# Reading the interface between a minibinder and HigB

The binder covers a mixed surface on the mRNA interferase HigB from Pseudomonadota. The target's strands present isoleucine, methionine and tyrosine beside basic side chains, and a neighboring helix adds both positive and negative charge.

Target sequence: MHVITHARITEASQKWPHAQSALDGWYRIIKANDPKDFAAMKALFPAVDKVGKFYVFDIGGNKIRLIAVVMYKAKKVYIRHVLTHKEYDNENWKEG

The 91-residue minibinder meets this surface with its first two helices.

Starting design: MKLSKKEREERRRKDVSAFLAGADELAKELSKTLKKTNLSSDEKEFFLGAFFEKEDELVEKVGKRSNKDLMMELINFAKKLKKEIKEKDAQ

Here is the predicted structure of the unmutated complex.
Amino acid sequence: MHVITHARITEASQKWPHAQSALDGWYRIIKANDPKDFAAMKALFPAVDKVGKFYVFDIGGNKIRLIAVVMYKAKKVYIRHVLTHKEYDNENWKEG
Amino acid sequence: MKLSKKEREERRRKDVSAFLAGADELAKELSKTLKKTNLSSDEKEFFLGAFFEKEDELVEKVGKRSNKDLMMELINFAKKLKKEIKEKDAQ
């Protein structure tokens, strides 16, 4: 699938240098695969959760949450937010 | 005035971060506009996807064009989308 945009991975890696390897791993898995639905995505990322329209990925052993919108027909993943666990628990990200 | 390679990379990273922050505010406004419509989920995803595609196109130009110009292009595109959303919702 295509990731929109890689710049959000780069920005997150600058904020959290220790998460760079895990973020790169997530990016490479998404690019190398074309899951067709949530069940196929969960097979790639067993800890992924779906909250409304958002997909929530655990990055770096639950330290970082990557929030995305997934469009399976277009084969695109839109990165919405990359958050700490604490920022994620605030739930402000649900607003956009 | 010639910046080092490291200094040029850092300046670009700061410019990218500033551009993405502005883009996030525009996306929040667009999402609020879409919430007020009776458009289908597919139609709402289409408009948000169009905005995110334009954001992706413009972020690749950071460092080659001024952030002010790039941000103005994104603002104008969001205004165009808001107009199209209102027209579609009125059908």
């Amino acid at each position: 699938m295509h990731v929109i945009t890689h710049a959000r991975i780069t920005e997150a890696s600058q904020k959290w240098p220790h998460a760079q390897s895990a973020l790169d791993g997530w990016y490479r898995i998404i690019k190398a695969n074309d899951p067709k639905d949530f069940a196929a995505m969960k097979a790639l990322f067993p800890a992924v959760d779906k909250v409304g329209k958002f997909y929530v990925f655990d990055i770096g052993g639950n330290k970082i949450r990557l929030i995305a919108v997934v469009m399976y027909k277009a084969k695109k993943v839109y990165i919405r937010h990359v958050l700490t666990h604490k920022e994620y628990d605030n739930e402000n990200w649900k607003e956009g | 005035m010639k910046l080092s390679k490291k200094e040029r990379e850092e300046r670009r990273r700061k410019d990218v971060s500033a551009f993405l922050a502005g883009a996030d505010e525009l996306a929040k406004e667009l999402s609020k506009t879409l919430k007020k419509t009776n458009l289908s989920s597919d139609e709402k995803e289409f408009f948000l996807g169009a905005f995110f595609e334009k954001e992706d196109e413009l972020v690749e130009k950071v460092g080659k064009r001024s952030n002010k110009d790039l941000m103005m292009e994104l603002i104008n595109f969001a205004k165009k989308l808001k107009k199209e959303i209102k027209e579609k919702d009125a059908q």

Every structure here is computed, and every effect on binding is a judgment drawn from a predicted interface, not a measurement. All replacements are in the binder, and each mutant is built on and compared with the running best, initially the starting design.

## Leu20 to Thr

Is the Leu20 to Thr mutant a stronger binder?

Result: No, it is predicted to be weaker. Leu20, in the first helix, rests against the target's Ala7 and Arg8, whereas the mutant cannot be placed reliably. Threonine, shorter and more polar, probably cannot reproduce leucine's fit.

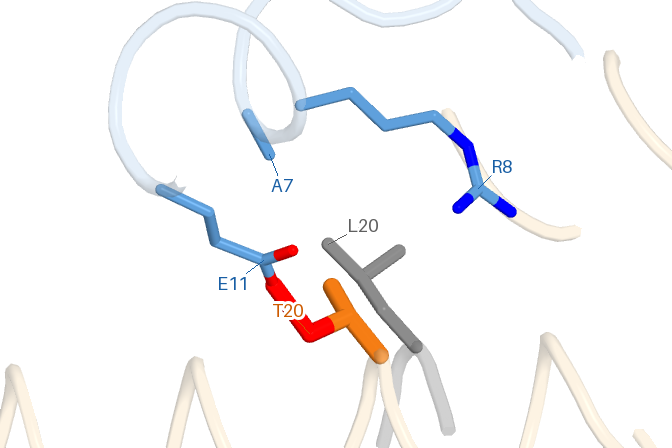
Leu20 to Thr, with the old side chain gray, the new one orange, and target residues Ala7, Arg8 and Glu11 blue. Each close-up shows one of several predicted models, with close polar atoms joined by dashes; only those that persist from model to model count as bonds in the text.

## Arg13 to Asp, Leu20 to Val, Phe52 to Met, Glu53 to Arg

With these replacements, would the binder hold on more firmly?

Result: No, a looser hold is expected. Originally, Arg13 meets target Gln14, Leu20 meets target Ala7 and Arg8, Phe52 lies against target Tyr78 and Arg80, and Glu53 pairs with target Lys76. No dependable complex emerges. Reversing the charge at position 53 may hurt, but its effect is not isolated.

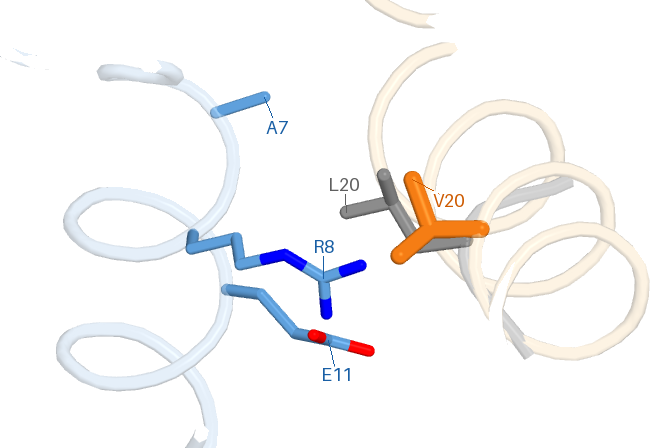
Leu20 to Val near target Ala7, Arg8 and Glu11, overlaid on the earlier design's pose.

## Glu45 to Ile, Glu53 to Met, Glu55 to Asp

Would replacing these second-helix glutamates disrupt binding?

Result: Yes, predicted binding is severely disrupted. Glu45 touches target Met71, while Glu53 and Glu55 form salt bridges with target Lys76 and Arg8. The mutant's placement is uncertain, though methionine cannot form a salt bridge and aspartate has less reach than glutamate.

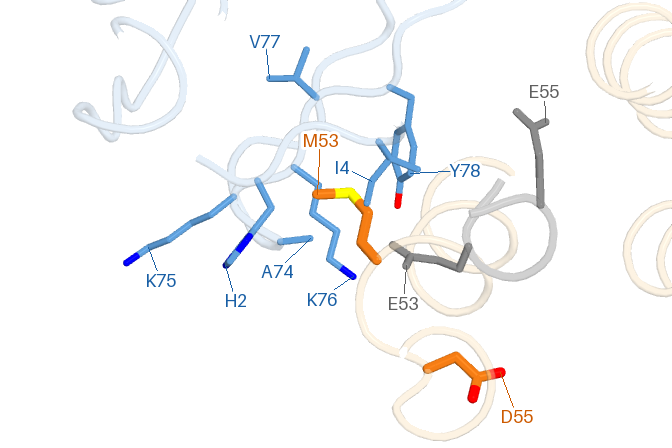
Glu53 to Met and Glu55 to Asp, overlaid on the earlier pose, with target Ile4, Lys76 and Tyr78.

## Asp24 to Pro, Glu45 to Gln, Phe52 to Leu, Glu55 to Val

Does this combination make a stronger binder?

Result: No, it is modelled as far weaker. Both acids that pair with target Arg8, Asp24 and Glu55, disappear along with the Phe52 ring and the charge on Glu45. Proline may also distort the first helix, but without a trustworthy bound structure the blame cannot be divided.

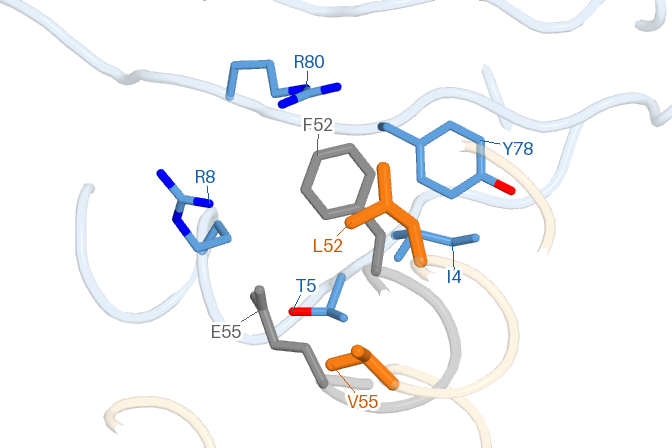
Phe52 to Leu and Glu55 to Val, with target Arg8, Tyr78 and Arg80.

## Glu53 to Lys

Would Glu53 to Lys give the binder a firmer hold?

Result: No, the computed hold is less firm. Glu53 makes a salt bridge with target Lys76 and a hydrogen bond with target Tyr78. The mutant has no convincing placement, plausibly because it gives up those interactions and brings two positive charges together.

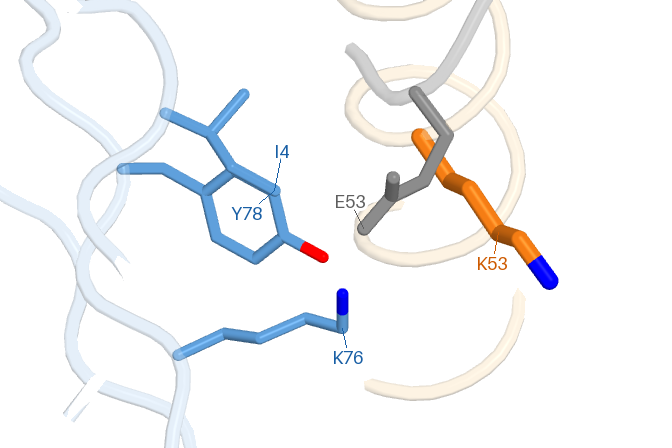
Glu53 to Lys beside target Ile4, Lys76 and Tyr78.

## Ala27 to Ser, Glu55 to Val, Val59 to Ala

Would these replacements, spread over the first two helices, disrupt binding?

Result: No, predicted binding looks undisturbed. Position 27 only grazes target Arg80 either way. Val55 loses the salt bridge to target Arg8, and Ala59 merely brushes target Thr5, where valine leaned on target Ala7. Those contacts appear dispensable here, and the starting design remains the running best.

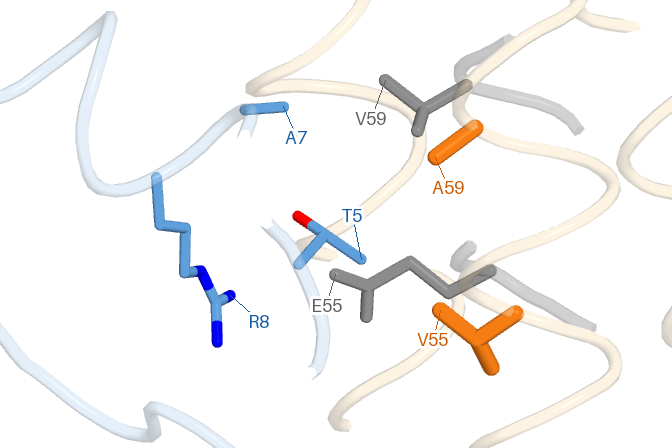
Glu55 to Val and Val59 to Ala, with target Thr5, Ala7 and Arg8.

## Val16 to Arg, Lys28 to Tyr, Glu53 to Ile

Is this triple mutant a stronger binder?

Result: No, it is expected to be weaker. Val16 and Lys28 only skim target Ala7 and Glu95, while Glu53 has polar interactions that isoleucine cannot make. Their loss is a reasonable suspect, although the mutant's own contacts are unresolved.

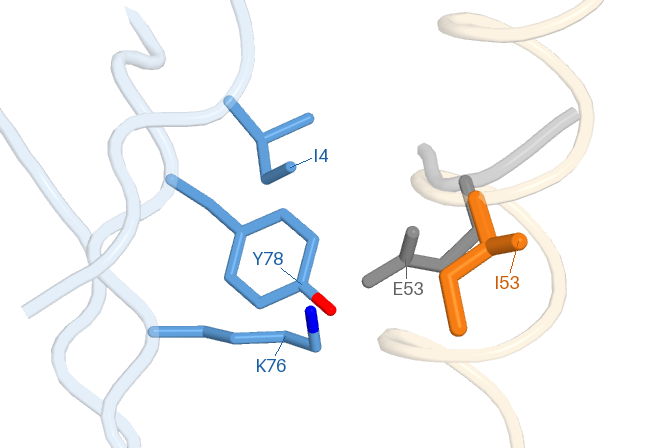
Glu53 to Ile near target Ile4, Lys76 and Tyr78.

## Glu55 to Thr

With Glu55 to Thr alone, would the binder hold on more firmly?

Result: No, it is predicted to hold about as firmly as before. Threonine gives up the salt bridge to target Arg8 and finds no lasting partner. Exposed salt bridges often contribute little because water competes for the charges, which may apply here. The running best is unchanged.

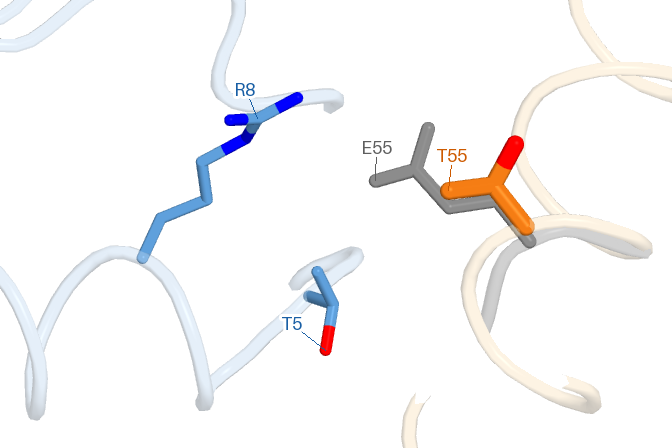
Glu55 to Thr beside target Thr5 and Arg8.

## Gly49 to His

Would Gly49 to His, in the second helix, disrupt binding?

Result: No, it greatly enhances predicted binding. Glycine hardly reaches target Met71 and Tyr78, but the histidine ring settles against both. Binder Glu45 also leaves target Met71 and forms salt bridges with target Lys53 and Arg80. Added packing, new charge pairs or both could explain the gain. This mutant becomes the running best.

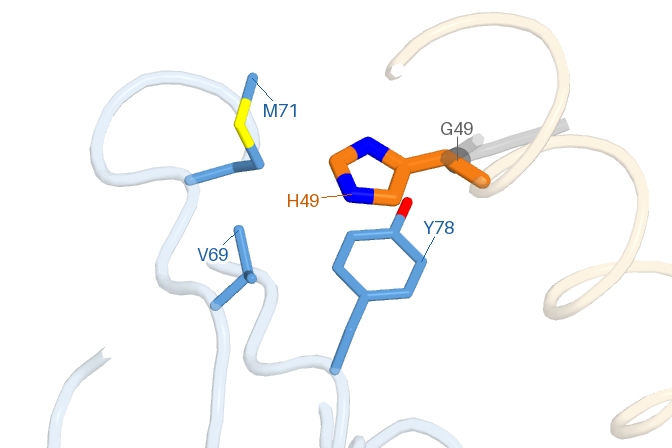
Gly49 to His with target Val69, Met71 and Tyr78.

## Leu20 to Met, Leu30 to Phe, His49 to Gly, Phe52 to Asp

Is a mutant with these replacements a stronger binder?

Result: No, it is computed to be much weaker. Leu20 had touched target Ala7, Arg8 and Glu11, while Leu30 had no regular target partner. The rings of His49 and Phe52, both against target Tyr78, are gone, and no reliable complex is found. Aspartate probably suits that aromatic surface poorly.

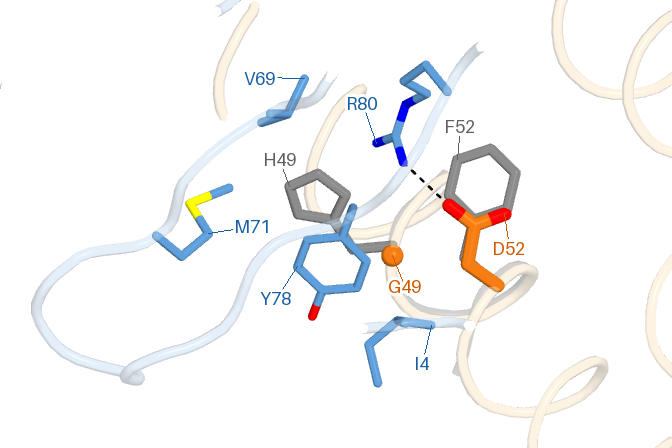
Phe52 to Asp and His49 to Gly, with target Met71, Tyr78 and Arg80.

## Ser17 to Arg, Asp24 to Asn, His49 to Gly

Would the binder hold the target more firmly with this set?

Result: Yes, the modelled hold is firmer. Arg17 turns serine's hydrogen bond with target Glu11 into a salt bridge, despite lying near positive target Lys15. Asn24 keeps target Arg8 through a hydrogen bond instead of a salt bridge, and Gly49 surrenders histidine's packing.

The binder also shifts. Lys28 meets target Glu95, Asp42 pairs with target Lys73, and Glu45 moves its packing from target Lys53 back to Met71, while Leu20 leaves target Ala7 and Glu11. The new arrangement seems to outweigh losing histidine, though no single replacement can take credit. This is now the running best.

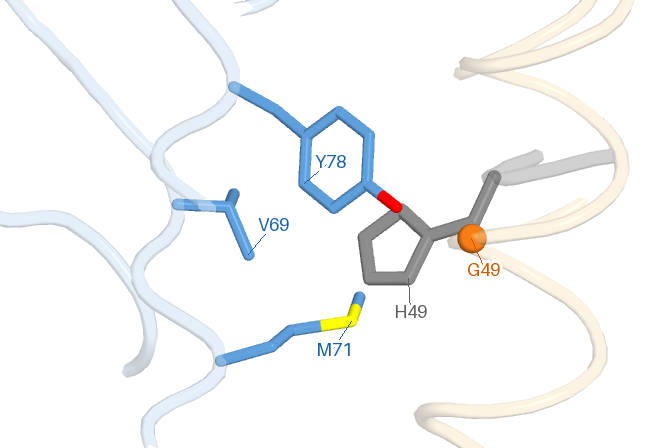
His49 to Gly near target Val69, Met71 and Tyr78.

## Glu9 to Asp, Leu20 to Met, Lys28 to Arg

Would these first-helix replacements disrupt binding?

Result: Yes, computed binding suffers badly. Position 9 stays clear of the target, Met20 keeps target Arg8 and adds Ala7, and Arg28 keeps target Glu95 but loses Gly96. Such small contact changes do not explain so large a drop.

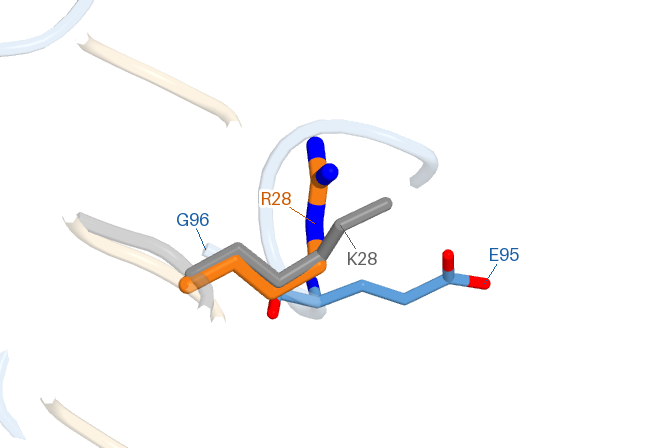
Lys28 to Arg beside target Glu95 and Gly96.

## Glu9 to Arg, Leu20 to Tyr, Lys28 to Arg, Asp42 to Lys

Is this mutant a stronger binder?

Result: No, it is predicted to be far weaker. Position 9 still has no partner, and Tyr20 and Arg28 retain their predecessors' contacts. In the second helix, however, Lys42 sets a positive charge beside target Lys73 where aspartate made a salt bridge, and Val59 loses target Ala7. Repulsion is a plausible contributor.

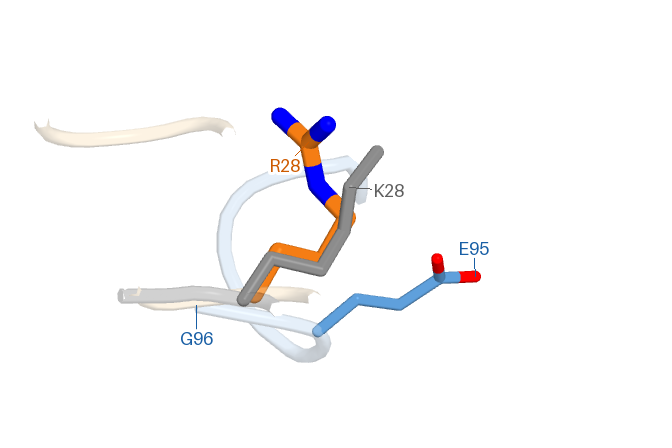
Lys28 to Arg with target Glu95 and Gly96.

## Arg17 to Val, Lys28 to His, Glu55 to Gln, Asp56 to Asn

With these replacements, would the hold be firmer?

Result: No, a much looser hold is expected. Arg17 had paired with target Glu11, and Glu55 with target Arg8 and Arg80. Lys28 lay against target Glu95 and Gly96, and Asp56 against target Ile4 and Thr5, hydrogen bonding to the latter. Removing so many charges may be why the mutant finds no clear placement.

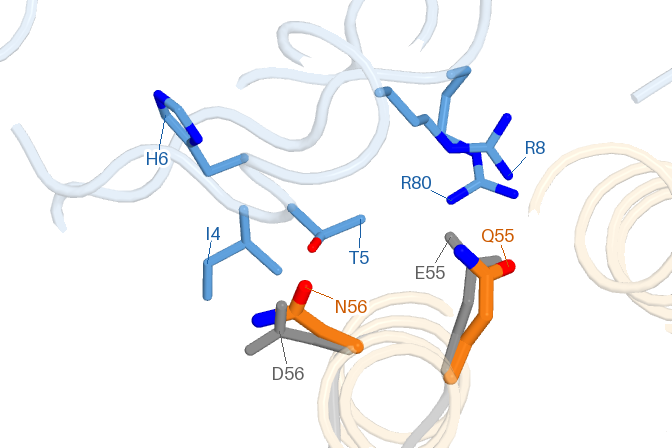
Asp56 to Asn and Glu55 to Gln, overlaid on the earlier pose, with target Ile4, Thr5, Arg8 and Arg80.

## Arg13 to Lys, Lys32 to Arg, Thr37 to Ser, Lys82 to Met

Would this combination disrupt binding?

Result: No, it enhances modelled binding. Lys13 rests on target Gln14 just as arginine did. Positions 32 (first helix), 37 (a loop) and 82 (third helix) make no persistent target contact before or after, so the contacts leave the gain unexplained. All four replacements enter the running best.

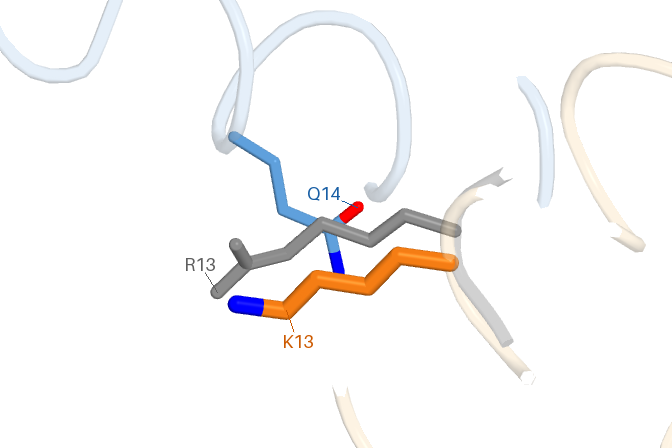
Arg13 to Lys beside target Gln14.

## Phe52 to Met

Is the Phe52 to Met mutant a stronger binder?

Result: No, it is predicted to be far weaker. Phenylalanine spans target Val69, Tyr78 and Arg80, whereas methionine misses Val69. Elsewhere, Lys28 loses its packing and salt bridge with target Glu95, and Ser31 its hydrogen bond to target Lys53. The broad, rigid ring may help seat the whole binder.

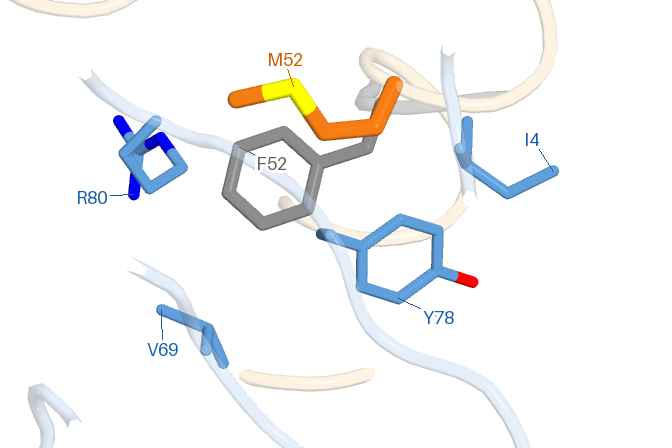
Phe52 to Met with target Ile4, Val69, Tyr78 and Arg80.

## What HigB wants from a binder

The best design overall carries Arg13 to Lys, Ser17 to Arg, Asp24 to Asn, Lys32 to Arg, Thr37 to Ser and Lys82 to Met. Its interface is modelled with confidence, and its predicted binding is far better than the starting design's.

Final design: MKLSKKEREERRKKDVRAFLAGANELAKELSRTLKKSNLSSDEKEFFLGAFFEKEDELVEKVGKRSNKDLMMELINFAKKLMKEIKEKDAQ

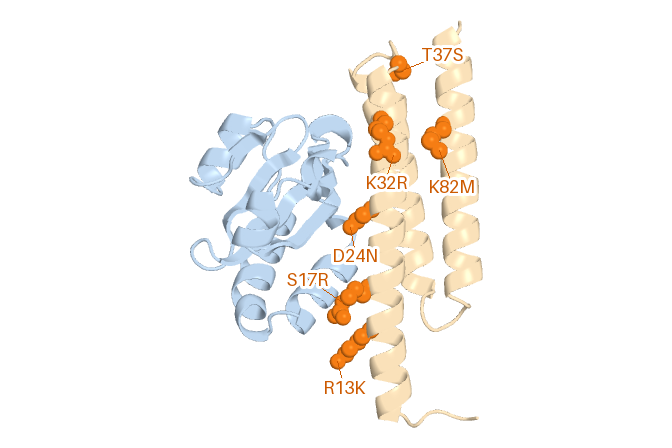
The final complex, with the target pale blue, the binder pale orange, and side chains that differ from the start as orange spheres.

The predictions most clearly favor three binder residues, each tested alone: aromatic Phe52 over target Val69, Tyr78 and Arg80, acidic Glu53 facing target Lys76 and Tyr78, and hydrophobic Leu20 against target Arg8.

On evidence from combined replacements only, they also favor complementary polar partners: Arg17 for target Glu11, Asn24 for target Arg8, Lys28 for target Glu95, Asp42 for target Lys73, and Asp56 for target Thr5. Histidine at position 49 helps in the starting design, although the best design does without it, and position 55 tolerates losing its charge in that same starting context.

The predictions argue against removing the ring at position 52, exchanging the leucine at 20, or putting a positive charge at 53 and probably at 42, where the target presents lysines of its own.